The target is a type II toxin-antitoxin system RelE/ParE family toxin from unclassified Euryarchaeota: MAKPKLLGIDYAAEAAPVLEEWRRSAREGDGKEKRLAKAKLKSLATFETRAWTNPLTAGDPVAKDRWPGILVRDYGDDIPNLFRFELAERWRGYYSLVGEPGGARVWILYLWDHRMYSKQSGYSKK

The starting design is a 63-residue minibinder: MKLSRMSKEELIKLAKEELSKEQFENFLEALSAYGSLSISSMAIIFNSVKRGYKFYPRDYIKR

Predicted complex (target, then binder):
Amino acid sequence: MAKPKLLGIDYAAEAAPVLEEWRRSAREGDGKEKRLAKAKLKSLATFETRAWTNPLTAGDPVAKDRWPGILVRDYGDDIPNLFRFELAERWRGYYSLVGEPGGARVWILYLWDHRMYSKQSGYSKK
Amino acid sequence: MKLSRMSKEELIKLAKEELSKEQFENFLEALSAYGSLSISSMAIIFNSVKRGYKFYPRDYIKR
Repeated sequence: MAKPKLLGIDYAAEAAPVLEEWRRSAREGDGKEKRLAKAKLKSLATFETRAWTNPLTAGDPVAKDRWPGILVRDYGDDIPNLFRFELAERWRGYYSLVGEPGGARVWILYLWDHRMYSKQSGYSKK
Repeated sequence: MKLSRMSKEELIKLAKEELSKEQFENFLEALSAYGSLSISSMAIIFNSVKRGYKFYPRDYIKR
């Protein structure tokens, strides 16, 4: 599987507001809120560097029978694949790597804290 | 509702019919800012705008 030329990393409707809230908290938050937001933003920047280097290995592929139900409802017919990545503070992100004329694009679909990730991924407690 | 099986023209027509005037203008503005996109990327943008997210092209054209 050849490494595609990445044309961009973009954020969909559910992920973009989360990123903007982290940016706000990093600028305007109190001590703990600011520190946690900065950690999440730094981990996201590290992920983006990895994705620009190789979007096929920046995250872990998610088999289609394990896609979160809300993601299948919202995007399942319209995206070719799904990858998951880890961020600071036990956050998770999901992206799809979409072929484009001239290369590929990373669409970050969700940024979820641990509770939302457990709820939405069908994660079961043992 | 498999948007990614539509032609680009069909998706634009659907967007004009289903989105408010402001949403449709934002959809077209986003498409123009990205340039050449696959139908899958167009579908993602359409769904985002339909859900009420507003694209700010200057924020996405950091390349």

The site spans target strand residues such as Val98 and Trp107 and nearby loops and helices rich in acids, including Glu14, Asp74, Asp78 and Glu100. The binder meets it with helix 3, part of helix 2 and several loops. All structures and outcomes here are computed, and none is measured.

## Trial 1: Ser4Thr + Tyr34Lys + Arg51Tyr

The predicted outcome of Ser4Thr + Tyr34Lys + Arg51Tyr is a large loss of binding against the starting design, our first running best. Originally, binder Ser4 hydrogen bonds to target Asp77 and Asp78, binder Tyr34 to target Asp10, and binder Arg51 forms a salt bridge with target Glu14. The variant cannot be placed reliably, and no single mutation can be blamed.

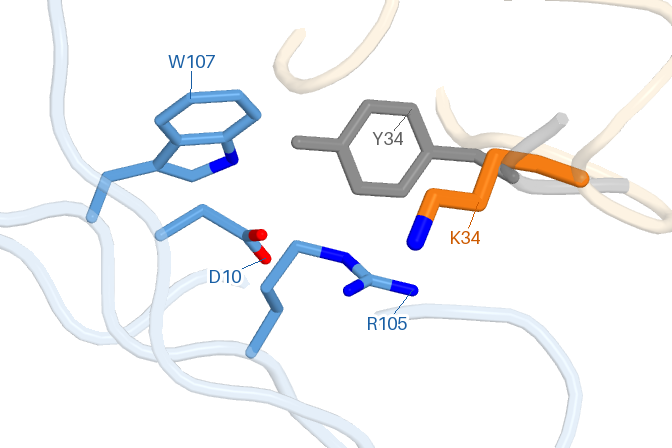
Tyr34Lys overlaid on the earlier pose, with the old side chain gray, the new one orange, and target Asp10, Arg105 and Trp107 blue. Only one of the repeated predictions is pictured each time, with dashes for its possible hydrogen bonds; a bond that most other predictions lack is treated as absent in the text.

## Trial 2: Leu3Thr

With Leu3Thr in place, the binder is predicted to underperform the running best. In the N-terminal loop, Leu3 rests against target Asp78 and hydrogen bonds to it through the backbone. Threonine replaces both contacts with a side-chain hydrogen bond, apparently a poor trade.

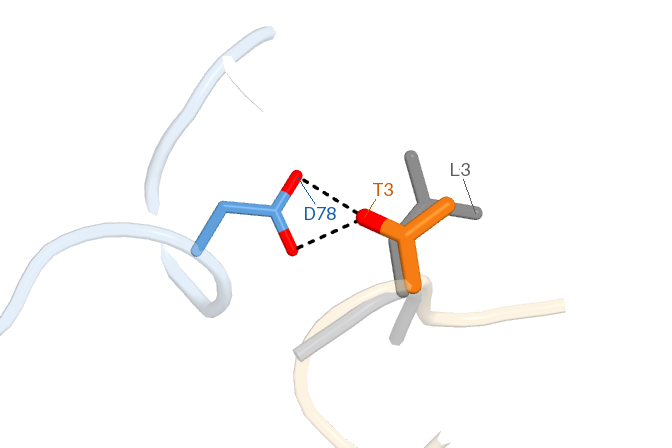
Leu3Thr beside target Asp78.

## Trial 3: Ile44Met + Ser48Tyr + Arg51Asn

The Ile44Met + Ser48Tyr + Arg51Asn variant's modelled binding falls far below the running best. On helix 3, Ile44 originally lies against target Ile79 and Trp107, while binder Ser48 bonds to the backbone of target Ala13. No dependable pose emerges. Tyrosine may crowd the site, and asparagine cannot replace arginine's charge, but the effects are not separated.

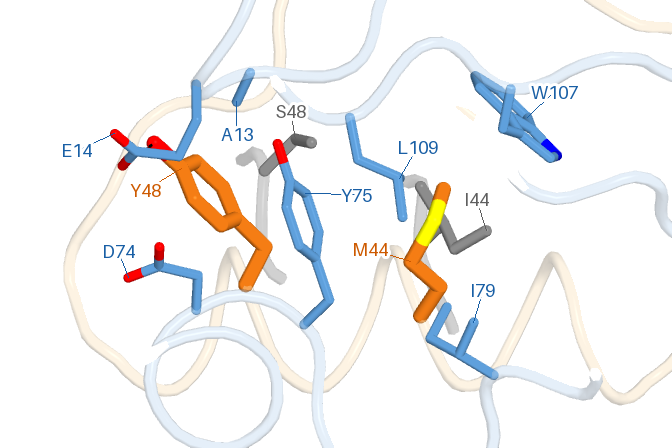
Ile44Met and Ser48Tyr near target Ala13, Tyr75, Ile79 and Trp107.

## Trial 4: Met1Arg + Ile45Pro + Ser48Ile

Given Met1Arg + Ile45Pro + Ser48Ile, the binder is expected to bind far more loosely, and its placement is uncertain. Met1 has no stable contact to lose, but binder Ile45 touches target Trp107. Proline could distort helix 3, and isoleucine at 48 lacks the hydroxyl that bonds to target Ala13.

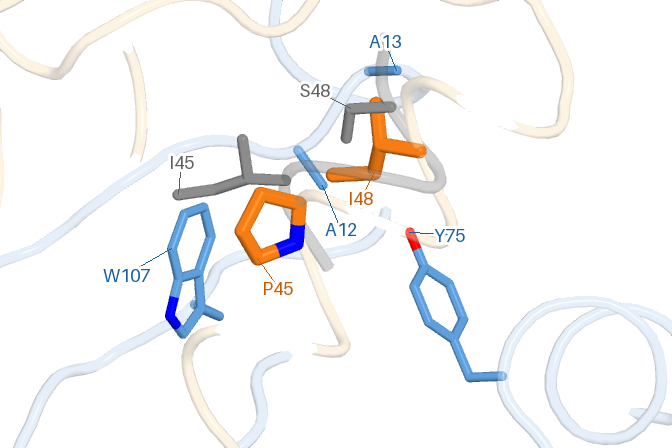
Ser48Ile and Ile45Pro with target Ala12, Ala13, Tyr75 and Trp107.

## Trial 5: Leu3Val

The prediction for Leu3Val is essentially unaltered binding, so leucine stays. Valine keeps the backbone bond to target Asp78 without leucine's packing. Elsewhere, binder Lys2 and Asn47 gain contacts while binder Tyr53 loses some. Set beside Leu3Thr, this suggests the backbone bond matters more than the packing.

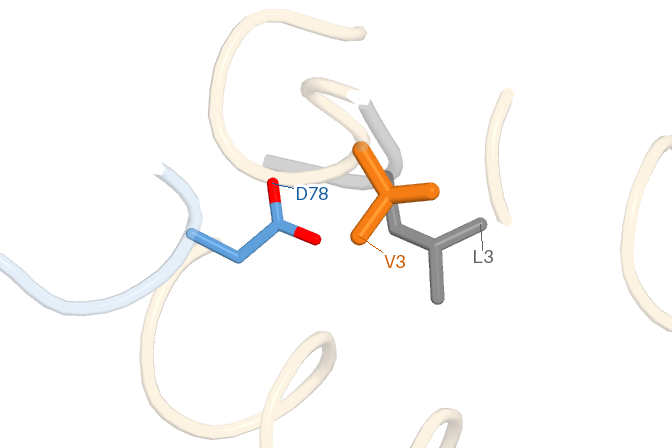
Leu3Val beside target Asp78.

## Trial 6: Tyr34His

The computed outcome of Tyr34His is no real change in binding, and tyrosine is retained. From helix 2, histidine still hydrogen bonds to target Asp10 but gives up packing against target Asp10, Arg105 and Trp107. The larger ring's coverage seems dispensable.

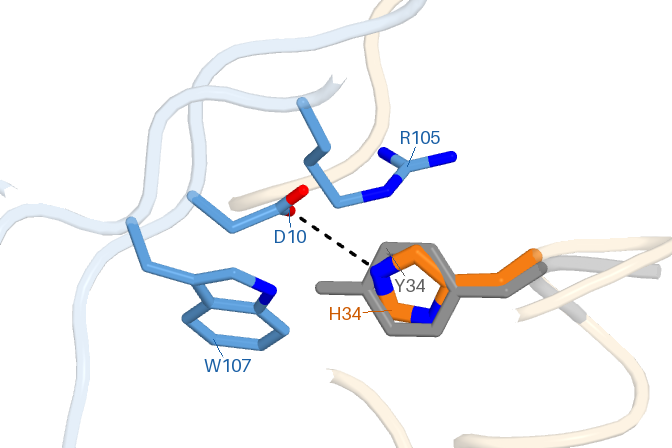
Tyr34His with target Asp10, Arg105 and Trp107.

## Trial 7: Arg51Gly

With Arg51Gly in place, predicted binding drops below the running best. Arginine reaches from helix 3 to pair with target Glu14 and hydrogen bond to target Tyr75 and the Asp74 backbone. Glycine holds none of these. Removing a positive charge from this acidic patch probably explains the loss, though glycine may also loosen the helix.

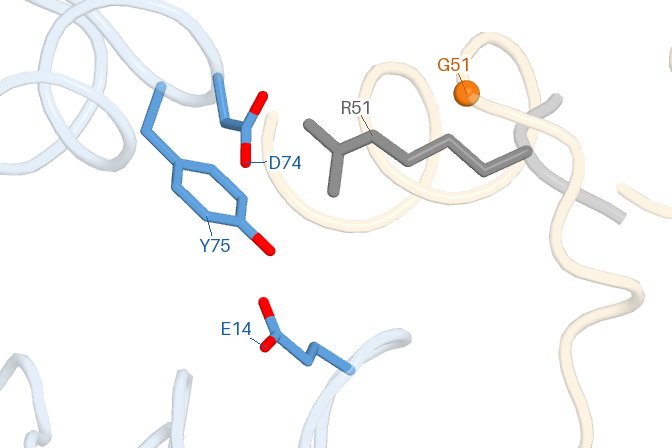
Arg51Gly with target Glu14, Asp74 and Tyr75.

## Trial 8: Leu37Phe

The Leu37Phe variant's computed binding trails the running best. This loop leucine only grazes target Glu100, Pro101 and Arg105, whereas phenylalanine settles against that arginine. The added contact does not explain the loss.

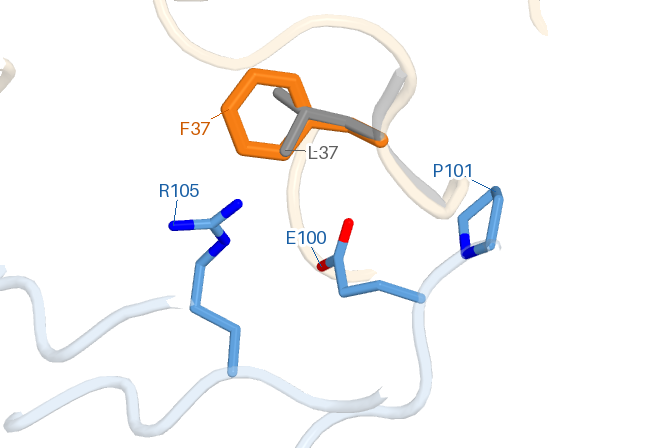
Leu37Phe near target Glu100, Pro101 and Arg105.

## Trial 9: Ser41Ile

Ser41Ile is predicted to make binding much looser. On helix 3, Ser41 sits against target Trp107 and hydrogen bonds to both it and target Glu100. The variant has no trustworthy pose, plausibly because isoleucine removes the hydroxyl and adds branched bulk in a tight spot.

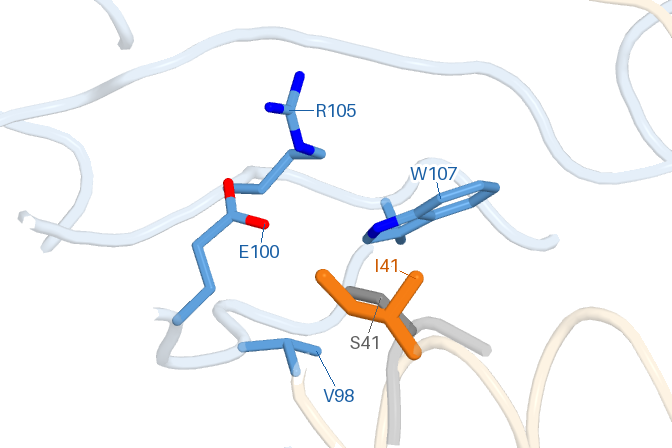
Ser41Ile among target Val98, Glu100, Arg105 and Trp107.

## Trial 10: Ser40Ala + Ile44Thr + Lys62Thr

The prediction for Ser40Ala + Ile44Thr + Lys62Thr is impaired binding. Alanine at 40 loses serine's bond to the backbone of target Asp78. Threonine at 44 keeps target Trp107 but loses target Ile79, and position 62 has no lasting contact either way. Reduced hydrophobic packing is a plausible cause, though not isolated.

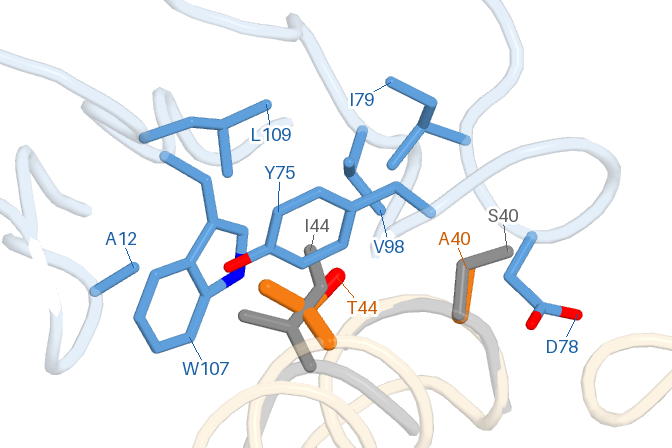
Ile44Thr and Ser40Ala near target Asp78, Ile79, Val98 and Trp107.

## Trial 11: Ser40Val

The modelled outcome of Ser40Val is a gain in binding, making this the running best. The helix 3 residue exchanges its hydrogen bond to the target Asp78 backbone for contact with target Val98. Covering nonpolar surface probably pays better here than a hydrogen bond that must compete with water.

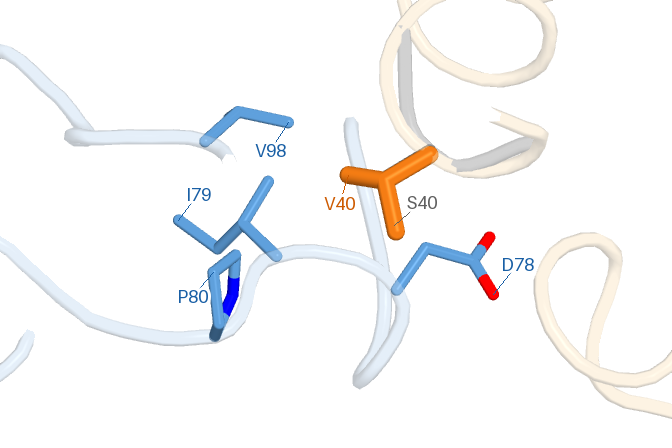
Ser40Val with target Asp78, Ile79, Pro80 and Val98.

## Trial 12: Ser41Glu

With Ser41Glu added, the binder is predicted to fall far short of the running best. Glutamate keeps a bond to target Trp107, touches target Val98 and forms a salt bridge with target Arg105. However, the bond to target Glu100 disappears, as do binder Ser38's bonds to target Gly99 and Glu100. Both replacements tried at 41 are larger than serine, suggesting limited room, and here charge repulsion may add to the cost.

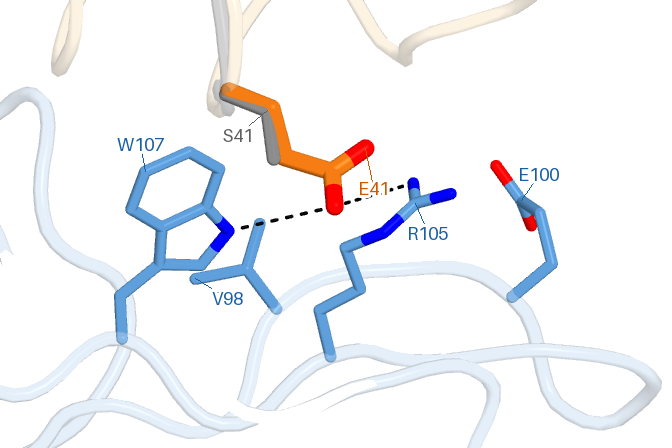
Ser41Glu among target Val98, Glu100, Arg105 and Trp107.

## Trial 13: Ser4Thr

The Ser4Thr variant's predicted binding beats the running best, so it is carried forward with Val40. Both serine and threonine touch target Asp78 and bond to it through backbone and side chain. Binder Val40 also gains contact with target Pro80. The extra methyl may steady the loop, but the local contacts show no difference.

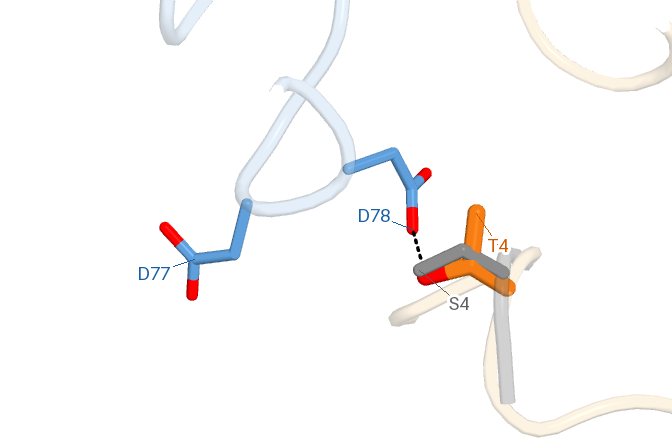
Ser4Thr beside target Asp77 and Asp78.

## Trial 14: Asn47His

Carrying Asn47His, the binder is expected to bind much like the running best, which stands. On helix 3, asparagine simply touches target Tyr75. Histidine adds hydrogen bonds to that residue's backbone and to target Asp78, yet the richer contacts bring no clear benefit.

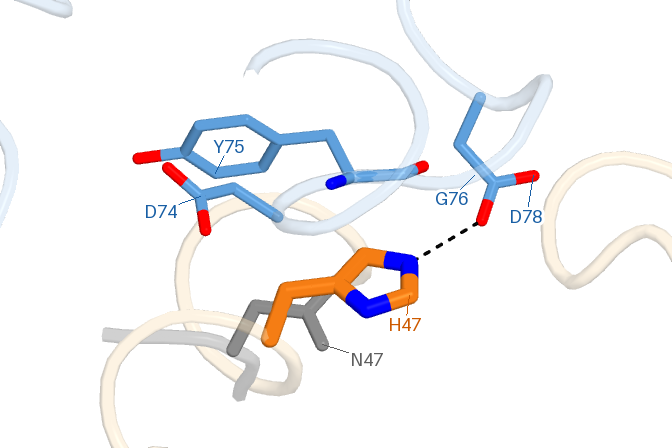
Asn47His with target Asp74, Tyr75, Gly76 and Asp78.

## Trial 15: Ser48Asp

The computed result for Ser48Asp is about the same binding, so serine stays. Aspartate preserves the bond to the target Ala13 backbone and adds one to target Tyr75, while binder Tyr53 loses target Pro17. The cost of partly burying a charge may offset the new bond.

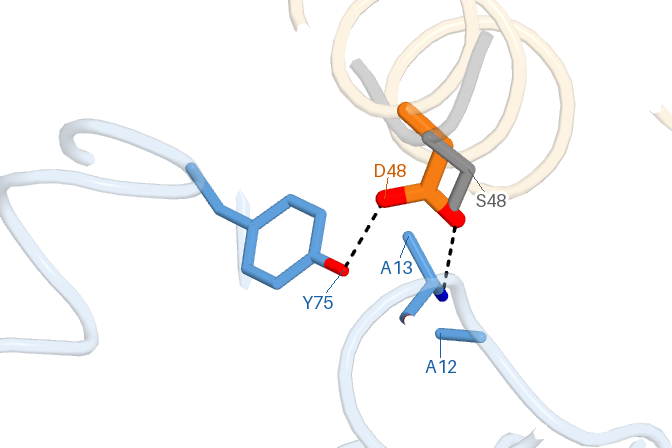
Ser48Asp with target Ala12, Ala13 and Tyr75.

## Trial 16: Ala33Gly + Ser36Asp + Asn47His

The predicted outcome of Ala33Gly + Ser36Asp + Asn47His is a gain in binding, and all three join the running best. Position 33 in helix 2 makes no stable contact, and loop position 36 touches target Pro101 before and after. Binder His47 again bonds to target Tyr75 and Asp78, while binder Tyr34 loses its bond to target Asp10. Since histidine alone changes little, the gain seems to need at least one of the other mutations, for reasons the contacts leave unclear.

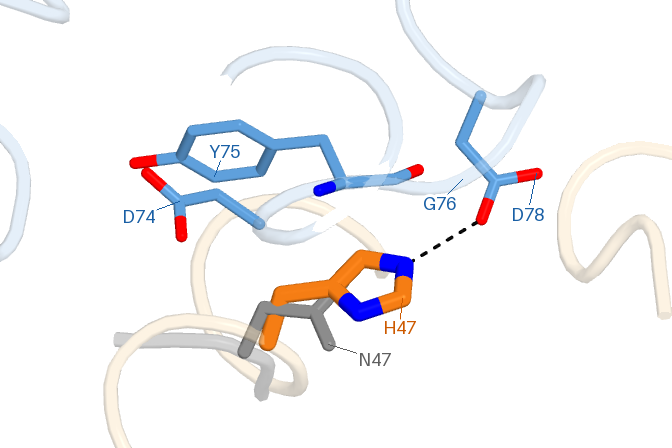
Asn47His near target Asp74, Tyr75, Gly76 and Asp78.

## Trial 17: Lys2Tyr

With Lys2Tyr in place, the binder matches the running best in predicted binding, and lysine stays. Either loop residue leans on target Asp77, so a positive charge appears unnecessary here.

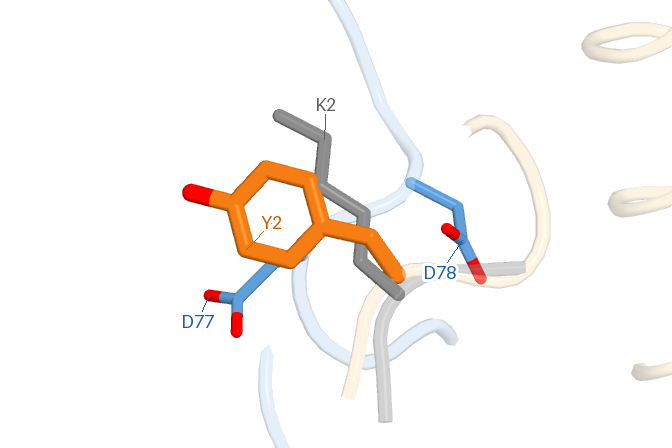
Lys2Tyr beside target Asp77 and Asp78.

## Trial 18: Arg58Tyr

The Arg58Tyr variant's modelled binding parallels the running best, and it is not kept. The loop arginine forms a salt bridge with target Glu20, which tyrosine hardly reaches. That ion pair may be worth little, as is common when water is close by.

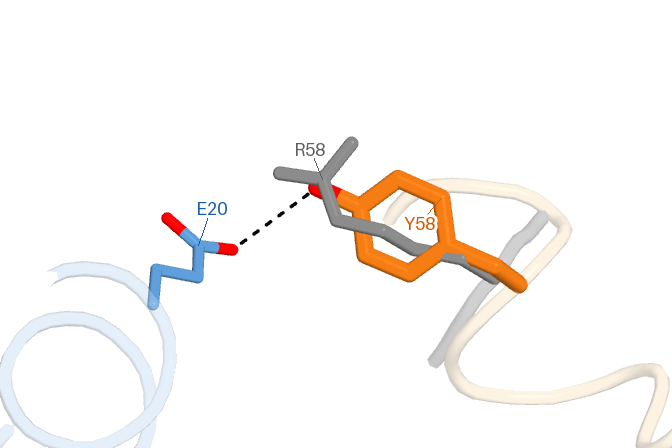
Arg58Tyr near target Glu20.

## Trial 19: Arg58Gln

Arg58Gln is predicted to leave binding about as tight as before, so arginine remains. Glutamine gives up the salt bridge and only brushes target Glu20, again suggesting that the pairing contributes little.

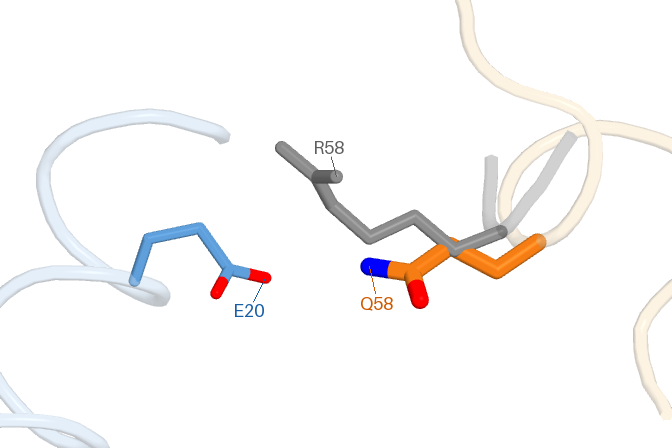
Arg58Gln near target Glu20.

## The overall best and what the target wants

The overall best carries Ser4Thr + Ala33Gly + Ser36Asp + Ser40Val + Asn47His. Its interface is modelled with confidence, and it is predicted to bind far better than the start.

Its sequence is: MKLTRMSKEELIKLAKEELSKEQFENFLEALSGYGDLSIVSMAIIFHSVKRGYKFYPRDYIKR

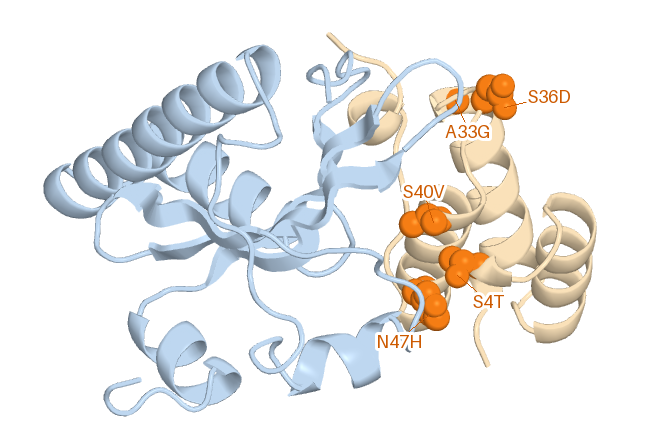
The final complex, with the target pale blue, the binder pale orange and side chains that differ from the start as orange spheres.

The predictions favor an interface built on binder helix 3. Position 40 does best with valine, a compact hydrophobe facing target Pro80 and Val98. Position 41 favors a small hydroxyl for target Glu100 and Trp107, and position 51 a long, positive side chain for target Glu14 and Asp74. Binder Ile44 and Ile45 cover target Trp107 and look worth keeping, although neither is tested alone. At 48, serine and aspartate both supply a bond to the target Ala13 backbone.

Around target Asp78, the predictions favor backbone hydrogen bonds from binder positions 3 and 4, with threonine at 4. Binder His47 is favored in combination with Gly33 and Asp36, while positions 2, 34 and 58 tolerate the single mutations tried.

The mutations to avoid, on these predictions, are larger residues at 41, glycine at 51, threonine at 3 and phenylalanine at 37. Proline within helix 3 and bulk at 48 are also suspect, though seen only alongside other mutations.